# Reading a nanobody interface on a Flavonifractor DUF3848 protein

The starting nanobody lay across a largely helical face of its target, a DUF3848 domain-containing protein from Flavonifractor. Nothing was tested in an assay, so all structures and binding effects here are model predictions.

Target: MRYLEQFFYGNMDPQARESIHPEAMRKVQRTLSDLEKWLLEQLEEPQRDRFLAYTDAWSELNARCDLDSFVCGFRMGARLILDTFMTEEE

Starting nanobody: QVQLQESGGGLVQAGESLRLSCAASGGIFSIKSIGWFRQAPGKEREFVASISSDSDITYAMDFVKGRFTISRDNSKNTLYLQMNSLKPEDTAVYYCAASNRRRLRLKPDTVDYWGQGTQVTVSS

Predicted starting complex, target first:
């Protein structure tokens, strides 16, 4: 019931979660940001504009995949719980 | 539900400094990039500077390079813009801007959350 109380009071944020491998995730994120900064500083137009369009599309894909993976994982977990605890009576 | 609130704007003389603050609240864990835009009268909003969610990597446009410094206090969810050596052409409404996407150079159409803006006026 503490879970339901947290939900009732709006104290659940599904995006406030730690990665399974947070150190590895942070390392990759820093590498991407460092390379992005370097490319933004080296490129000239029109190549820089093309690079920005690429990062826009990549960012959009990442956001959509993150949501999709969350929803699919949540649904799978829910089905596993139901199958485990909702035994058919015969 | 991300909310951004700017403060620190005002009227100053050319050559003086201001520090703008942007407090973030709500669903802040969705924010991957945060930064500043400005809009002078009769002009479009233009990107000024940003900082990534890892807090070490900043990017600033050439027109403010060496004069403006962007920083962040993650413990207070607050973004700062230290503006030094202000010029009359820096007069604008300054907007805090955040994106759910990880990017160093933001565009107005990729910003997911805008603040209300704070006026900075630099007199000659």
């Amino acid at each position: 019931m503490r879970y339901l109380e947290q939900f009732f009071y709006g104290n659940m944020d599904p995006q406030a979660r730690e990665s399974i491998h947070p150190e590895a995730m942070r390392k990759v994120q820093r590498t991407l940001s460092d390379l992005e900064k370097w490319l933004l500083e080296q490129l000239e137009e029109p190549q820089r504009d093309r690079f920005l369009a690429y990062t826009d599309a990549w960012s959009e894909l990442n956001a959509r995949c993150d949501l999709d993976s969350f929803v699919c994982g949540f649904r799978m977990g829910a089905r596993l719980i139901l199958d485990t605890f909702m035994t058919e009576e015969e | 539900q991300v909310q951004l609130q700017e403060s620190g704007g005002g009227l100053v003389q050319a050559g003086e400094s201001l520090r703008l603050s942007c407090a973030a609240s709500g669903g802040i864990f969705s924010i991957k990039s945060i930064g500043w835009f400005r809009q002078a009268p009769g002009k479009e909003r233009e990107f000024v500077a940003s900082i990534s969610s890892d807090s070490d990597i900043t990017y600033a446009m050439d027109f403010v390079k060496g004069r403006f410094t962007i920083s962040r206090d993650n413990s207070k969810n607050t973004l700062y813009l230290q503006m030094n050596s202000l010029k009359p052409e820096d007069t604008a409404v300054y907007y805090c801007a955040a994106s759910n996407r990880r990017r160093l150079r933001l565009k107005p159409d990729t910003v997911d959350y805008w603040g209300q803006g704070t006026q900075v006026t630099v007199s000659s």

Residues are numbered sequentially along each chain, without an antibody numbering scheme. The binder's CDR1 met the target's loop residues Q15 and A16, while CDR2 rested on target S33, K37 and L40. CDR3 formed salt bridges from R101 to target E60 and from R103 and K107 to target D56. Every substitution was made in the binder, and each mutant was compared with the current lead, initially this design.

## D54N and D56N

In CDR2, D54 grazed target Q29 and S33, while the binder's D56 had no lasting contact. With both changed to asparagine, computed binding went down. The mutant could not be placed reliably, so its contacts offered no explanation.

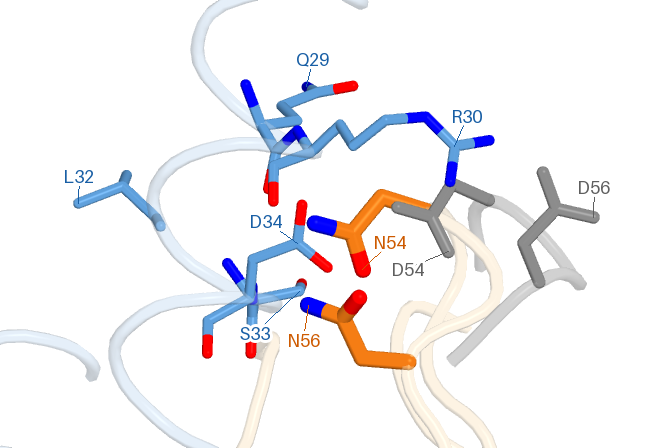
D54N and D56N laid onto the earlier pose near target Q29 and S33, with old side chains gray, new ones orange and target residues blue. Each close-up shows one of several predicted models, with close polar atoms joined by dashes; the discussion ignores those that don't recur across predictions.

## F29V and S30R

CDR1's F29 lay against target Q15 and A16, and S30 brushed Q15. Computed binding held roughly steady. Valine only skimmed A16, while arginine formed a salt bridge with target D13, so a gain may have offset a loss.

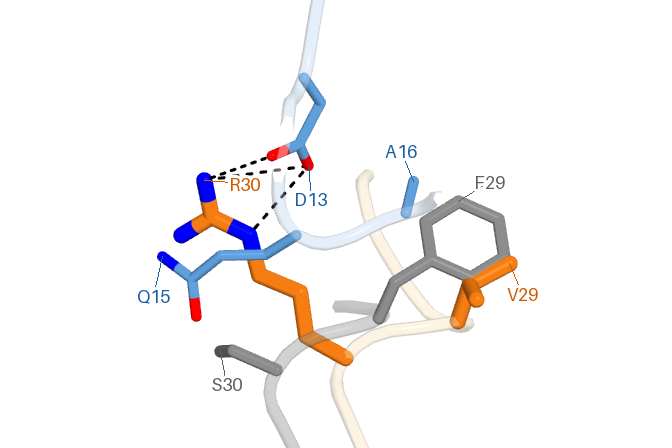
S30R and F29V beside target D13, Q15 and A16.

## R102T and R103Y

In CDR3, R102 touched target Q29 and R103 paired with target D56. Replacing both left computed binding about level. The pose shifted: T102 made a backbone hydrogen bond to target S59, Y103 lay against target D56 and S59, and binder R105 reached target D49. The new contacts may have compensated for the lost charge pair.

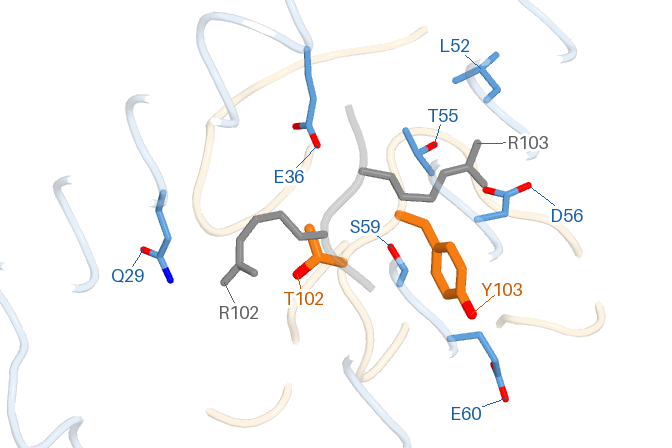
R103Y and R102T with target Q29, D56, S59 and E60.

## S30A and R105L

S30 lightly touched target Q15, while CDR3's R105 lay on target L52, near the like charge of target R48. There was little change in computed binding. Alanine still brushed Q15, and leucine met target L40. Any relief from repulsion may have been cancelled as binder K107 lost its salt bridge.

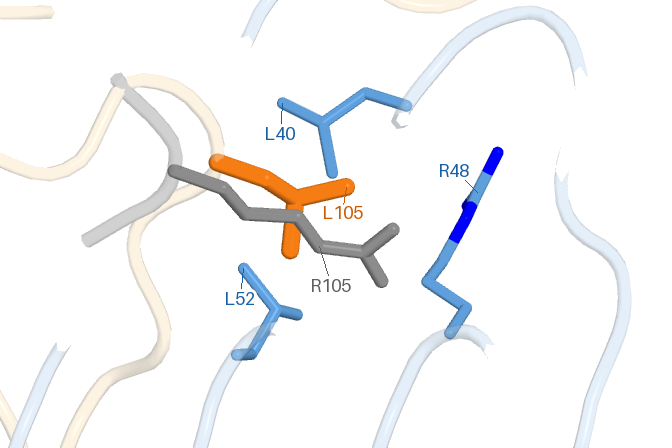
R105L near target L40, R48 and L52.

## S55T and L104I

CDR2's S55 had no consistent partner, and CDR3's L104 lay against target E36 and K37, with a backbone hydrogen bond to E36. Computed binding went up, making this mutant the current lead.

The pose shifted, with threonine meeting target Q29 and S33 and isoleucine settling against target E36, L52 and T55. Binder R102 gained a salt bridge to E36, and R103 one to target E60. Both new side chains branch close to the backbone and may have seated the loops more snugly, though their contributions could not be separated.

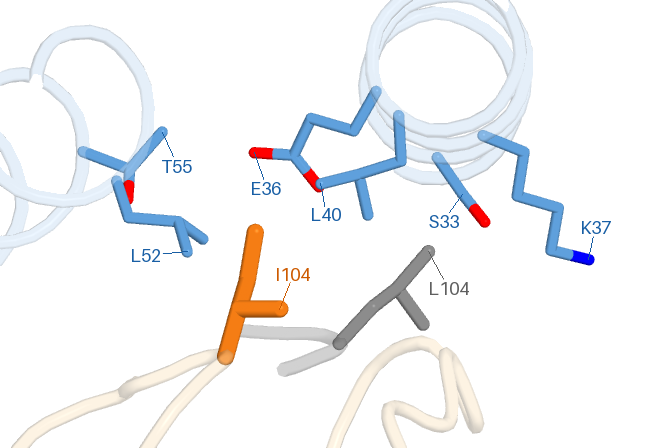
L104I among target E36, K37, L40, L52 and T55.

## I57S and R101Y

CDR2's I57 now rested on target E36 and K37, and R101 lay along target E60 and A63, forming a salt bridge with E60. The substitutions raised computed binding, and both were carried forward in the current lead.

Serine hydrogen-bonded to target S33, while binder T55 gained hydrogen bonds to target S33 and, through the backbone, R30. Tyrosine covered E60 and A63 without a charge. A smaller residue at 57 may have let CDR2 settle closer.

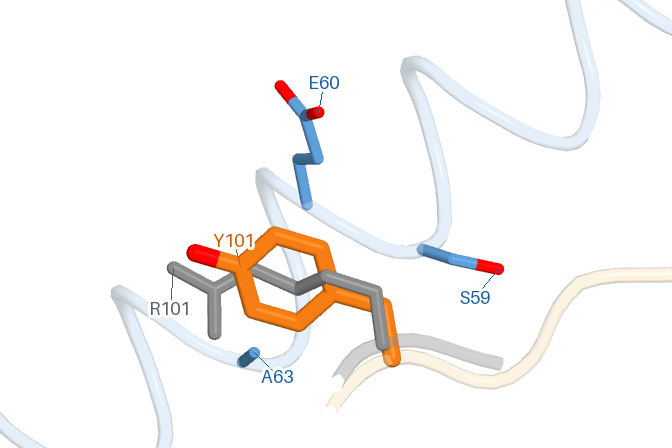
R101Y against target S59, E60 and A63.

## I104Q and R105I

I104 nestled among target E36, L40, L52 and T55, and R105 paired with target D49 while touching L52. Computed binding fell sharply. Glutamine hydrogen-bonded to the backbone of target S33 but left L52 and T55, and I105 touched L40 and L52 without a salt bridge. Putting an amide beside a greasy patch and removing the charge pair may both have been costly.

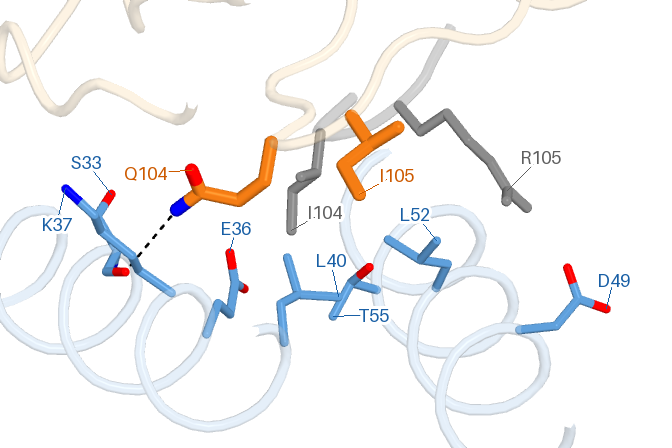
I104Q and R105I with target S33, E36, L40, D49 and L52.

## S30L and R102Q

S30 skimmed target Q15, whereas R102 had a salt bridge to target E36, a hydrogen bond to target S33 and a backbone bond to target S59. This pair lowered computed binding. Leucine added little, and glutamine kept only the backbone bond. Binder T55 also lost target R30, suggesting that the arginine helped hold CDR2 in place.

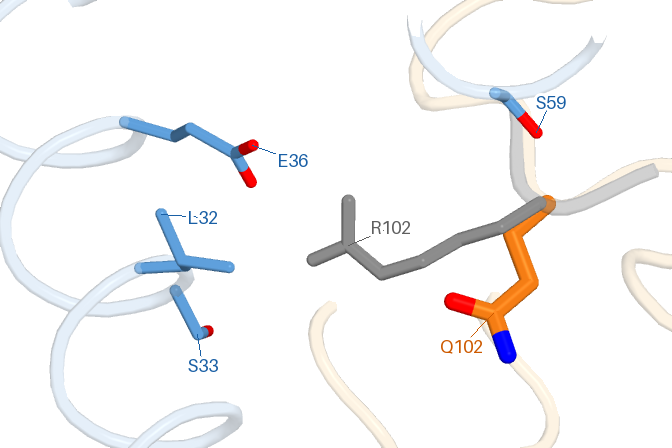
R102Q near target L32, S33, E36 and S59.

## F29Y and R102S

F29 covered target D13, Q15 and A16, and R102 linked target S33, E36 and S59. Again, computed binding went down. Tyrosine preserved the ring's contacts, but serine retained only the backbone bond to S59, making position 102 the likelier cause.

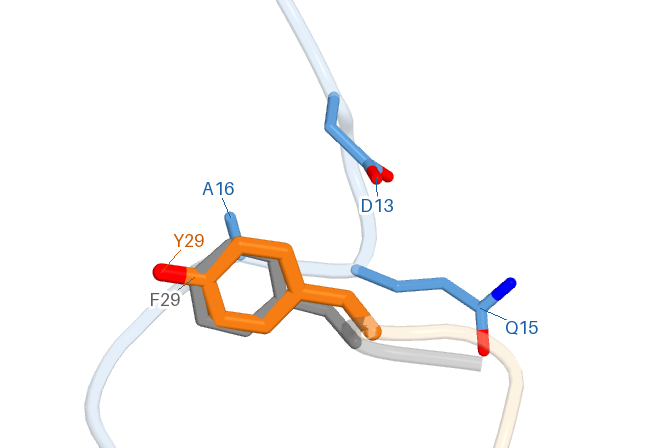
F29Y beside target D13, Q15 and A16.

## D54P and I104A

D54 rested on target Q29, and I104 occupied the patch around target L40 and L52. Computed binding was essentially unchanged. Proline kept the Q29 contact, while alanine only grazed target E36 and L52. The contacts did not explain this tolerance; proline might have compensated by stiffening CDR2, or bulk at 104 might have been dispensable.

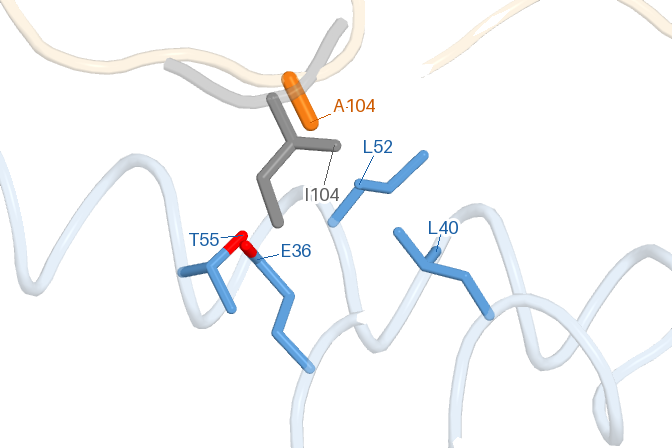
I104A facing target E36, L40, L52 and T55.

## R102H and I104R

R102 supplied the salt bridge to target E36, and I104 covered the neighboring leucines. The result was a large drop in computed binding. Histidine kept only the backbone bond to target S59, while R104 took over E36 and hydrogen-bonded to the backbone of target S33. Relocating the charge apparently could not make up for leaving the nonpolar patch uncovered.

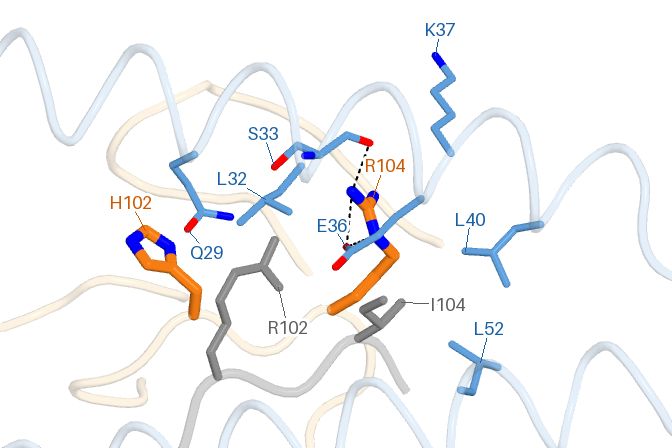
I104R and R102H around target S33, E36, L40 and L52.

## S30N and R105G

S30 made slight contact with target Q15, and R105 reached target D49 and L52. Computed binding declined. Asparagine gained a hydrogen bond to Q15, but glycine held no steady contact. Losing the arginine, perhaps along with added loop flexibility, probably outweighed that gain.

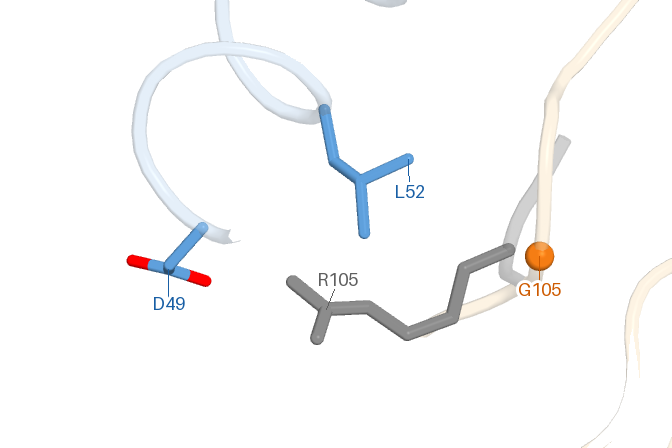
R105G near target D49 and L52.

## G27T and R102G

CDR1's G27 brushed target D13, while R102 bonded to target S33, E36 and S59. The mutant's computed binding went down. In a shifted pose, threonine met target A16, glycine merely skimmed S59, and binder T55 lost target Q29 and R30. This again suggested an anchoring role for R102.

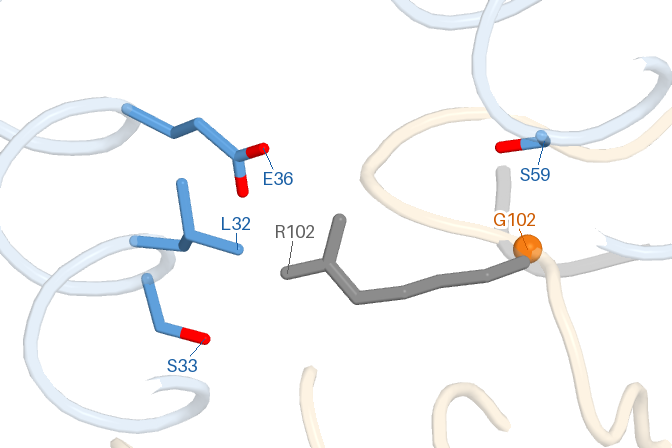
R102G with target L32, S33, E36 and S59.

## F29L and R105G

F29 spanned target D13, Q15 and A16, and R105 held target D49 and L52. Together the substitutions reduced computed binding. Leucine lost Q15 and glycine lost both partners, although binder K107 picked up D49. Since both R105G mutants declined, the missing arginine was a plausible shared cause.

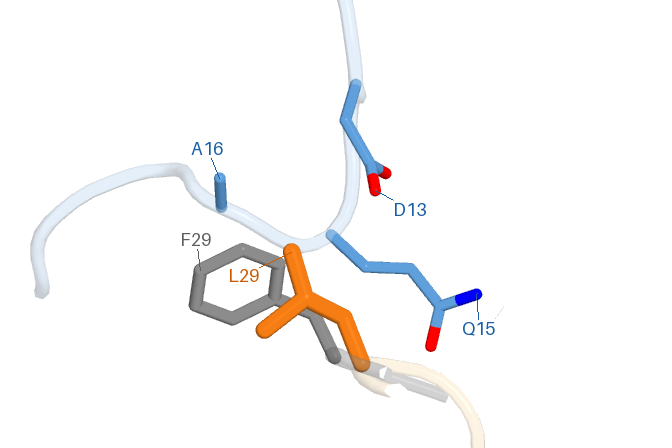
F29L beside target D13, Q15 and A16.

## F29L and R102E

Here the ring on the target's D13–A16 loop was replaced along with the arginine paired to target E36. Computed binding dropped. Leucine only brushed D13 and A16, and glutamate kept just the backbone bond to target S59. A negative charge near E36 probably added repulsion to the loss of the salt bridge.

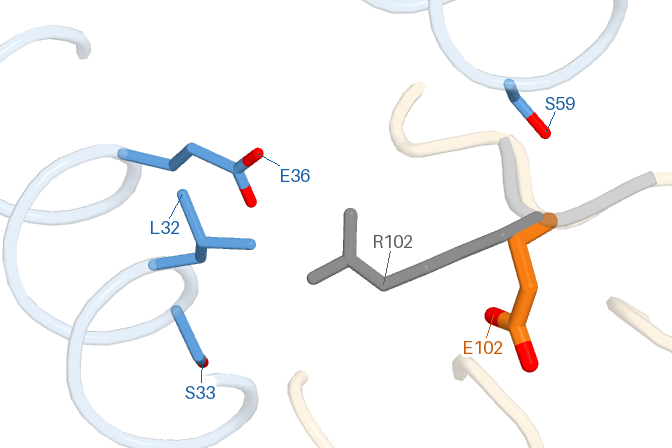
R102E near target L32, S33, E36 and S59.

## D54F and R103K

D54 touched target Q29, and R103 formed salt bridges to target D56 and E60. Down went computed binding. Phenylalanine added contact with target L32, but binder T55 lost its backbone bond to target R30. Lysine touched target D56 without either salt bridge, so keeping the charge did not preserve the pairing. Either substitution could have been responsible.

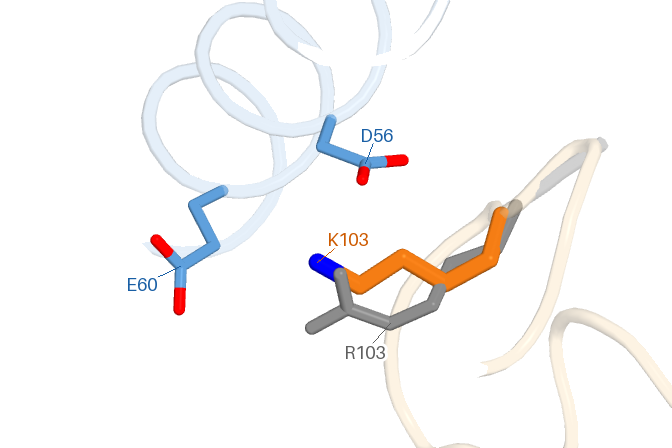
R103K beside target D56 and E60.

## S57V and I104L

S57 hydrogen-bonded to target S33, and I104 lay among target E36, L40, L52 and T55. Computed binding went down with this pair. The pose shifted, valine met target R30, S33 and K37, and leucine returned to its starting contacts with E36 and K37. Binder R102 lost S33 and E36, suggesting that side-chain shape at 57 or 104 governed how the neighbors sat.

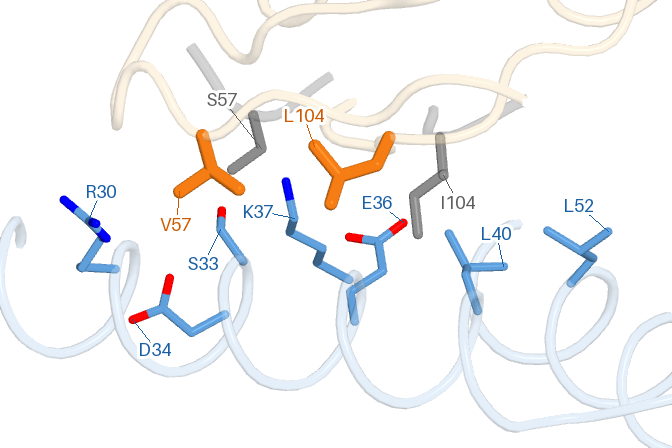
I104L and S57V with target R30, S33, E36, K37, L40 and L52.

## Y101I and R103Y

Y101 covered target E60 and A63, and R103 paired with target D56 and E60. Computed binding rose, and this mutant became the current lead.

Isoleucine touched target S59 as well as E60 and A63. Y103 lay against target D56 and E60 and hydrogen-bonded to E60, although binder S57 lost its bond to target S33. Close packing may have suited this acidic stretch better than salt bridges, which compete with water. R103Y had earlier been neutral alongside R102T, so its benefit alone remained uncertain.

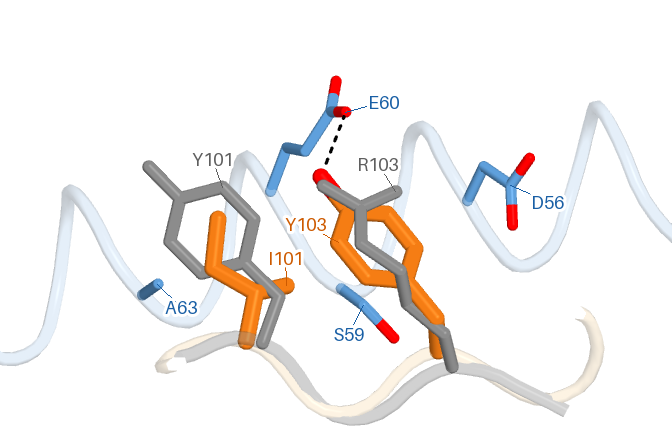
Y101I and R103Y against target D56, S59, E60 and A63.

## What this target wants from a binder

The best design overall carried S55T, I57S, R101I, R103Y and L104I. Its computed binding was far above the start's, and its interface was predicted with confidence.

Final nanobody: QVQLQESGGGLVQAGESLRLSCAASGGIFSIKSIGWFRQAPGKEREFVASISSDTDSTYAMDFVKGRFTISRDNSKNTLYLQMNSLKPEDTAVYYCAASNIRYIRLKPDTVDYWGQGTQVTVSS

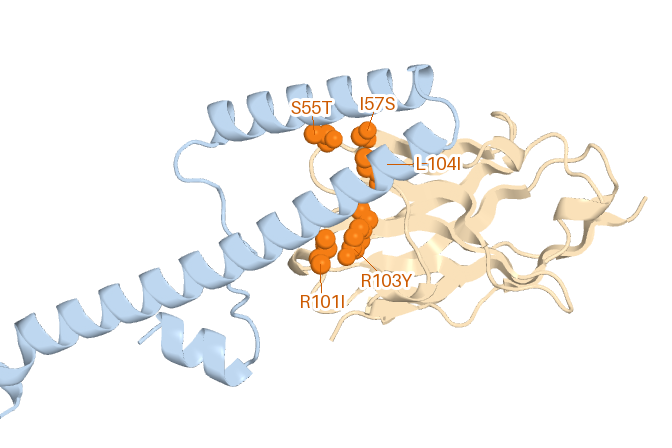
The final complex, with the target pale blue, the binder pale orange and side chains that differ from the start as orange spheres.

The predictions favored an interface centered on CDR3, although the paired substitutions make each assignment an inference. Position 104 suited a nonpolar residue, best represented by isoleucine, facing target L40, L52 and T55. In that pose, arginine was favored at 102 for target E36 and S33, and at 105 for target D49. Both had been replaceable in the starting pose, before those salt bridges formed. Isoleucine at 101 and tyrosine at 103 suited the stretch from target D56 to A63 without needing a positive charge.

In CDR2, the predictions favored threonine at 55 against target Q29, R30 and S33, with a small serine at 57. An aromatic ring at CDR1 position 29 best covered the target's D13–A16 loop, while no substitution at 30 showed a clear benefit. Binder K32, Y59 and framework D62 added support at target Q15, L40 and R48, respectively.

The predictions argued against glutamine or arginine at 104, which featured in the largest drops, and against replacing R102 once it had engaged target E36. They also disfavored glycine at 105 and neutralizing the binder's D54 and D56 together.